Researcher: The target is the bacterial transcriptional regulator MntR.

Target sequence: MQKSGEDYLEAVLALSEEHEKVRATDVALRLGVSKPSVNRAMKVLSQDGYIRQETYGDIHLTEKGKLKASQIYFRHKTLTSFLQEVLGVDPVIAEQDACLIEHDISSETMEKLASFLRSYQHK

Starting nanobody: QVQLQESGGGLVQPGGSLRLSCAASGFTFSNTNMSWVRQAPGEGREWVSYILPGEKVTYYADSVKGRFTIARDNVKNTLYLLMDSLKSDDTAVYYCARVWPQAYNISDLDYLDVWGQGTQVTVSS

Modeller: Every structure and outcome here is a model's prediction, not a laboratory measurement.

Researcher: Numbering sequentially along each chain, what do the nanobody swaps K56R in CDR2 and P101L in CDR3 do?

Modeller: The mutant ranks higher and becomes the running best. Arg56 loses lysine's salt bridge to the target's Glu20 but lies against Ser16, Glu17, His19 and Glu20. Leu101 meets the target's Thr78, whereas proline touched Ala114, Leu117 and Arg118. The binder's Trp100 also gains a hydrogen bond to target Gln121. Neither swap can take sole credit.

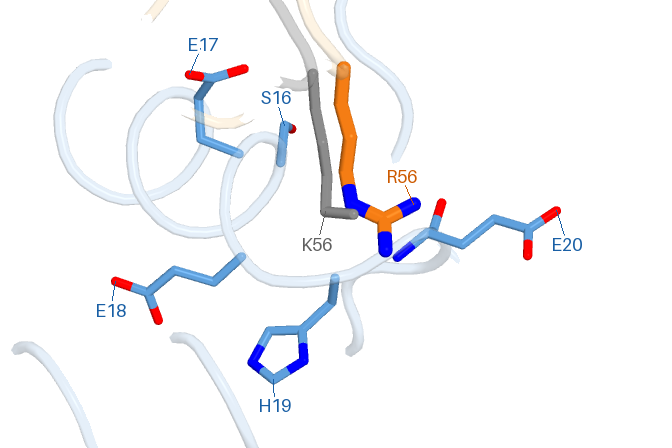
K56R is shown with the old side chain gray, the new one orange and target residues Ser16 to Glu20 blue. The close-ups each come from a single predicted structure, whose polar contacts are dashed; the discussion ignores those that don't recur across predictions.

Researcher: What about Y59D in CDR2?

Modeller: It is expected to reduce affinity. Tyr59 rests on the target's Lys66 and Leu67 and hydrogen-bonds to the Lys66 backbone. Aspartate loses these contacts and puts a negative charge near the target's Glu63, which probably repels it.

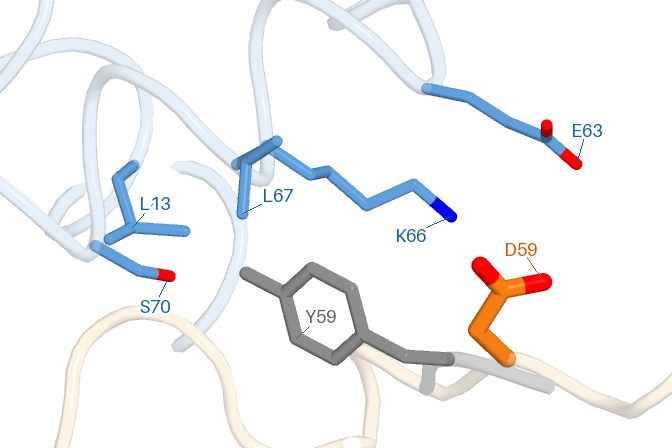
Y59D is shown with target Glu63, Lys66 and Leu67.

Researcher: And Y59N with A103R in CDR3?

Modeller: That pair ranks far lower. The model cannot place the binder reliably, so the new contacts are unknown. Tyrosine's ring is gone, and arginine may not fit where Ala103 grazed the target's Ser70 and Phe74.

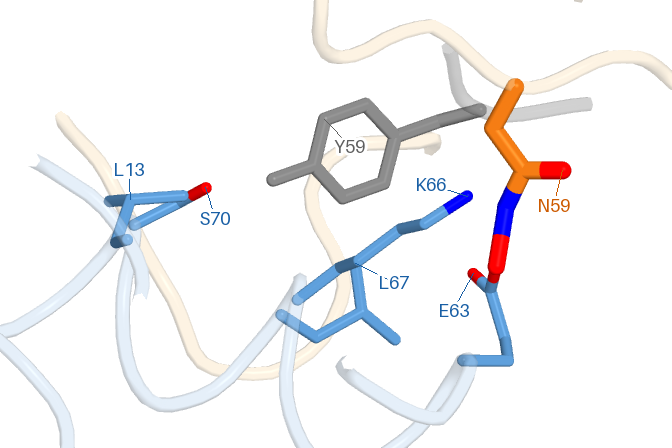
Y59N appears with target Glu63, Lys66 and Leu67.

Researcher: How do L52F and P53G fare in CDR2?

Modeller: They underperform badly in silico, with no trustworthy pose. Leu52 sat against the target's Leu13 and Glu17, while Pro53 only brushed Glu17. A bulkier ring could crowd that spot, or glycine could loosen the loop.

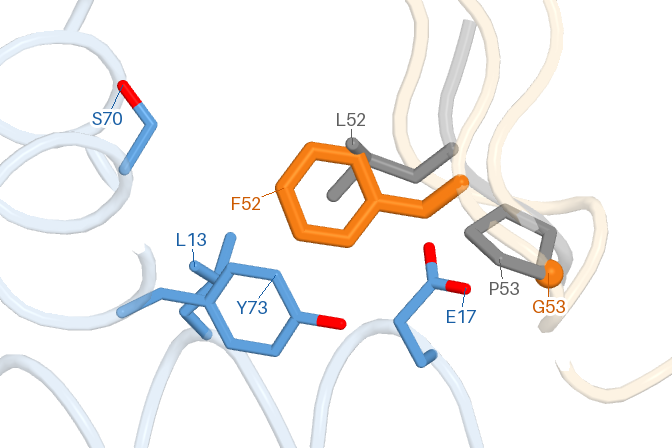
L52F and P53G are shown with target Leu13, Glu17, Ser70 and Tyr73.

Researcher: What does A103M do alone?

Modeller: By the model, this mutant is much less likely to bind. Methionine just skims the target's Gln71, while the binder's Trp100 loses its bond to target Gln121 and its Tyr104 leaves target Phe74. Since alanine made so little contact, its value may lie in being small.

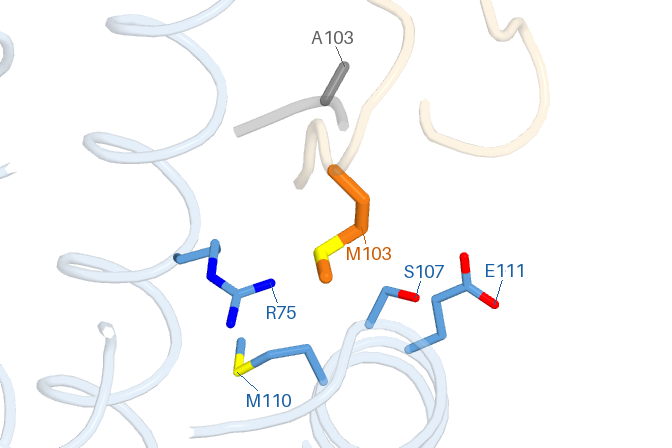
A103M is shown with the old binder laid onto the new pose, alongside target Arg75, Ser107, Met110 and Glu111.

Researcher: And L52D with Y111W in CDR3?

Modeller: Predicted affinity falls sharply, and no dependable pose emerges. Aspartate would put a charge beside the target's nonpolar Leu13 and acidic Glu17, while tryptophan enlarges a ring that rested on target Phe74. Either could be responsible.

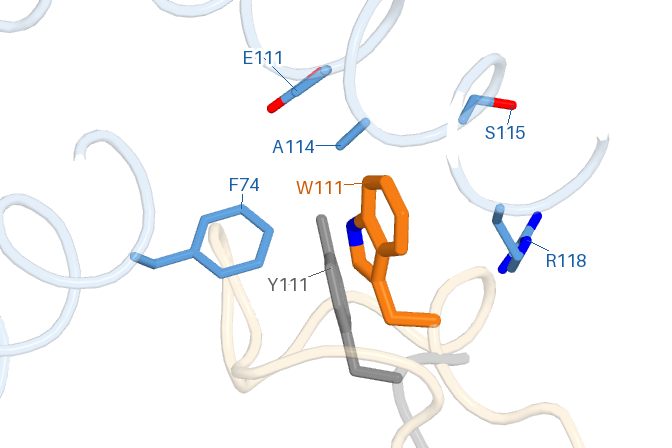
Y111W appears with target Phe74, Ala114 and Arg118.

Researcher: What happens with W100T in CDR3?

Modeller: It ranks lower. Tryptophan spans the target's Leu117, Arg118, Gln121 and His122, hydrogen-bonding to Gln121. Threonine, presumably too short, keeps no lasting contact. The binder's Tyr104 shifts from target Phe74 to Arg75 and Glu111, which apparently does not compensate.

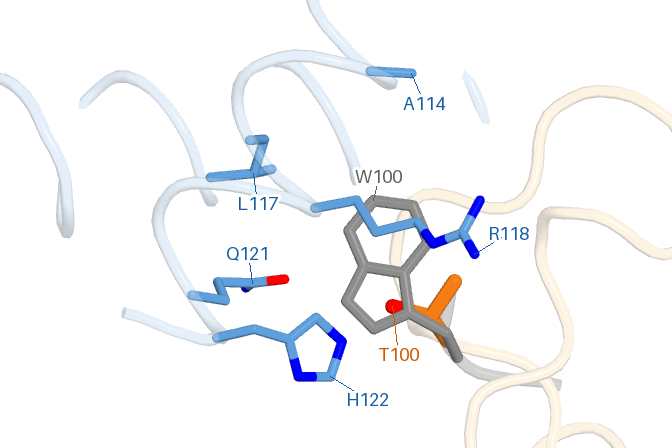
W100T is shown with target Leu117, Arg118, Gln121 and His122.

Researcher: What about G54R in CDR2 with Q102G in CDR3?

Modeller: The ranking is about level, so the running best stays. Arg54 keeps the backbone hydrogen bond to the target's Glu17 and adds packing against Glu17 and Glu18. Gly102 gives up glutamine's bond to target Ser70 and contact with Tyr73, scarcely reaching Phe74. The swaps could both be neutral or could cancel.

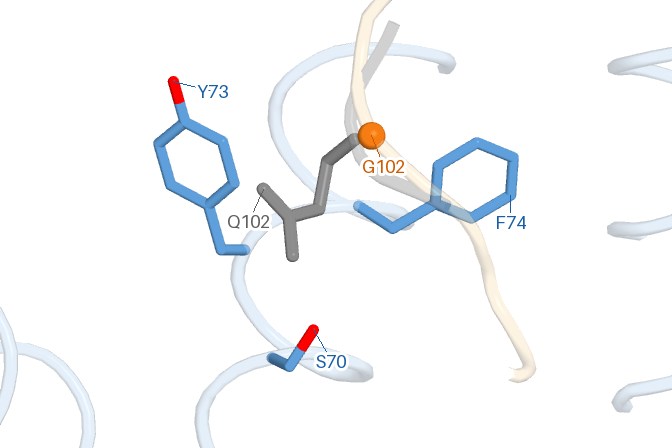
Q102G appears with target Ser70, Tyr73 and Phe74.

Researcher: And P53H with V57H, both in CDR2?

Modeller: Binding becomes far less likely, by the model, and the pose is uncertain. Val57 nestles among the target's Leu13, Ser16, Glu17 and Lys66, where histidine may be too large and polar. Losing proline's rigidity could also matter.

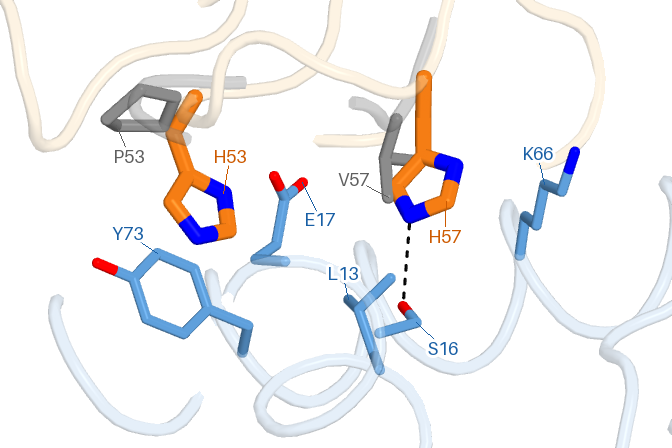
V57H and P53H are shown with target Leu13, Ser16, Glu17 and Lys66.

Researcher: How does Y59N do by itself?

Modeller: It underperforms in silico. Asparagine hardly reaches the target's Glu63 and loses tyrosine's hold on Lys66 and Leu67. Because it is neutral, repulsion probably was not aspartate's only problem here. The steeper fall when A103R accompanied it suggests that arginine did harm of its own.

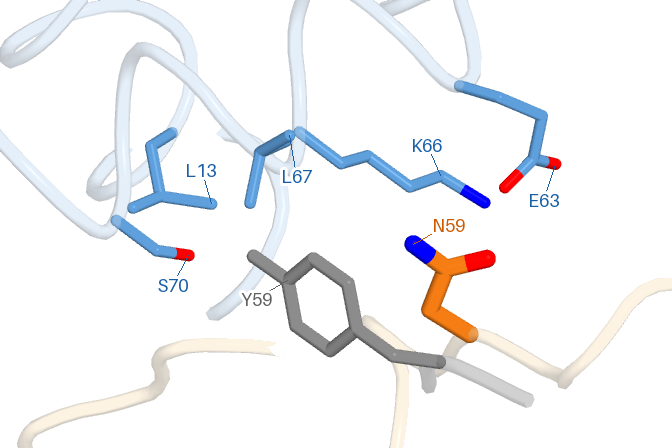
Y59N is drawn with target Glu63, Lys66 and Leu67.

Researcher: What about R56Q with Y104L in CDR3?

Modeller: They are expected to reduce affinity greatly, and the model finds no convincing placement. Glutamine removes a positive charge beside the target's Glu17 and Glu20. Leucine lacks both the ring that lay on target Gln71 and Phe74 and a hydroxyl for bonding to Ser107. Their effects cannot be separated.

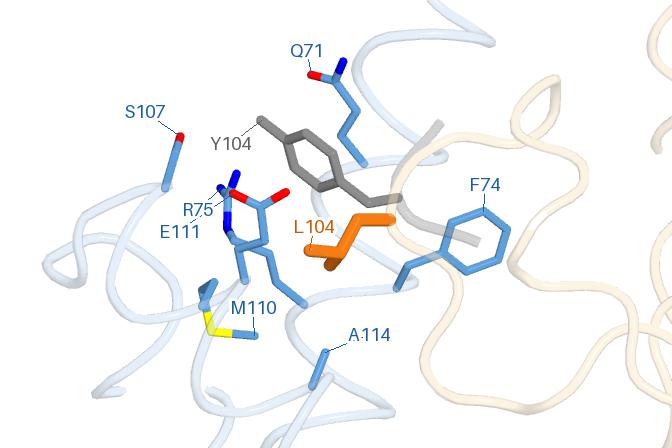
Y104L appears with target Gln71, Phe74 and Ser107.

Researcher: And V57T?

Modeller: This mutant ranks far lower, without a reliable pose. Threonine is about valine's size but replaces a methyl with a hydroxyl. Burying that polar group against the target's Leu13 is a plausible cost.

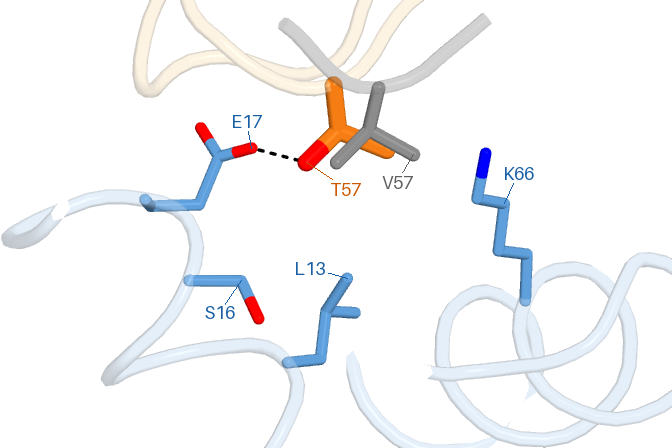
V57T is shown with target Leu13, Ser16, Glu17 and Lys66.

Researcher: What does E55G do in CDR2?

Modeller: It outperforms the running best in silico and is carried forward. Both residues only graze the target's Glu17, so contacts do not explain the gain. Removing a negative charge near an acidic patch may help, as may glycine's backbone freedom.

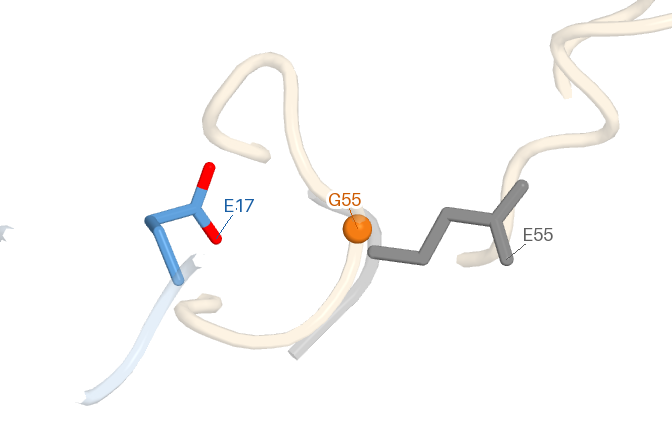
E55G appears with target Glu17.

Researcher: How about D110R in CDR3?

Modeller: Affinity is expected to drop. The backbone hydrogen bond to the target's Arg118 survives, so no lost contact accounts for it. Placing a positive charge near that arginine may be unfavorable.

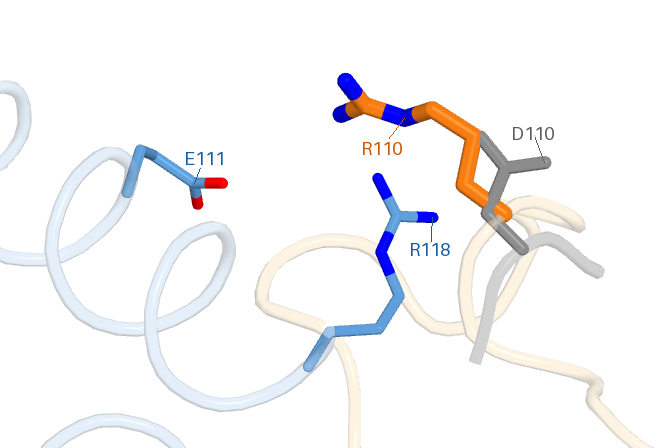
D110R is shown with target Glu111 and Arg118.

Researcher: And Q102G alone?

Modeller: It is expected to enhance affinity and joins the running best. Glycine gives up contact with the target's Tyr73 and only brushes Phe74. However, the binder's Trp100 and Tyr111 now both settle against Phe74, and Tyr111 also reaches target Arg118, so glycine may let the loop seat its rings better. The earlier level result included G54R and lacked E55G, and either difference could matter.

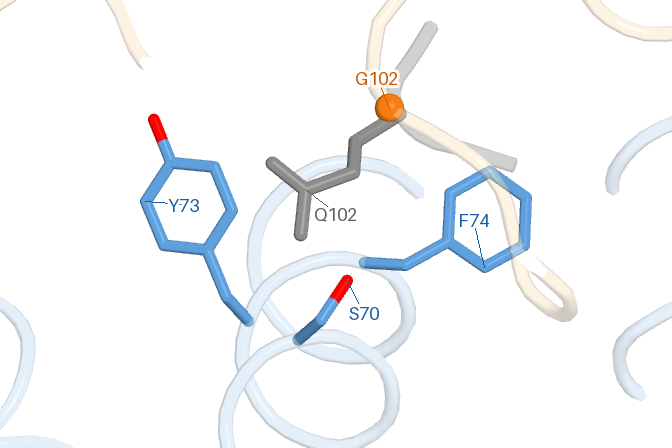
Q102G is drawn with target Ser70, Tyr73 and Phe74.

Researcher: What happens with V57I?

Modeller: It ranks about the same, so valine stays. Isoleucine touches the same target residues, Leu13, Ser16, Glu17 and Lys66, and keeps the backbone bond to Glu17. The site seems to tolerate a little more nonpolar bulk far better than a hydroxyl.

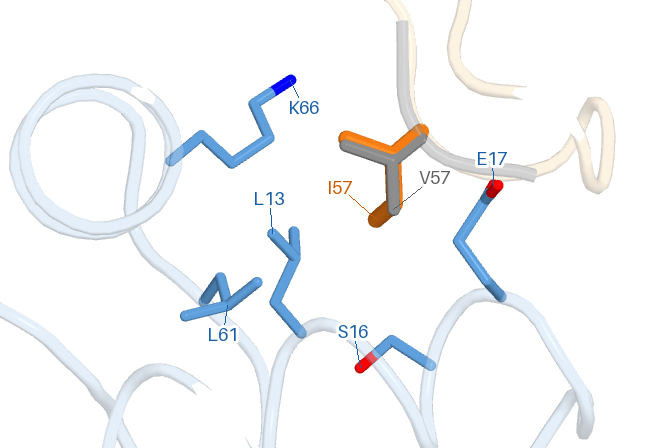
V57I appears with target Leu13, Ser16, Glu17 and Lys66.

Researcher: Which design is best overall?

Modeller: The one carrying E55G, K56R, P101L and Q102G. It ranks far higher than the start, and its interface is confidently predicted.

Final sequence: QVQLQESGGGLVQPGGSLRLSCAASGFTFSNTNMSWVRQAPGEGREWVSYILPGGRVTYYADSVKGRFTIARDNVKNTLYLLMDSLKSDDTAVYYCARVWLGAYNISDLDYLDVWGQGTQVTVSS

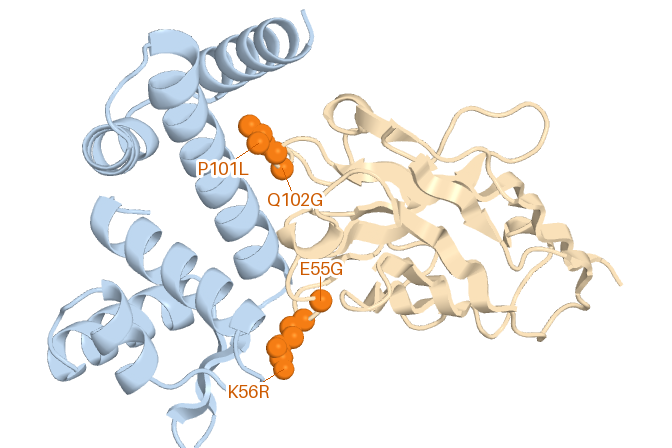
The whole final complex shows the target in pale blue and the binder in pale orange, with side chains that differ from the start as orange spheres.

Researcher: So what does this target want from a binder?

Modeller: In CDR2, the predictions favor backbone hydrogen bonds from positions 54 to 57 to the target's Glu17, and from Thr58 to target Lys66. Around them, they favor valine or isoleucine at 57, tyrosine at 59 and glycine over glutamate at 55. The binder's Leu52 and Arg56 also pack here, though neither was changed alone.

In CDR3, they favor tryptophan at 100 against the target's helix around Leu117, with the binder's Tyr104 and Tyr111 on target Phe74. Small residues suit 102 and 103, and aspartate is preferred to arginine at 110. They argue against polarity at 57, short polar replacements for the rings at 59 and 100, and long side chains at 103.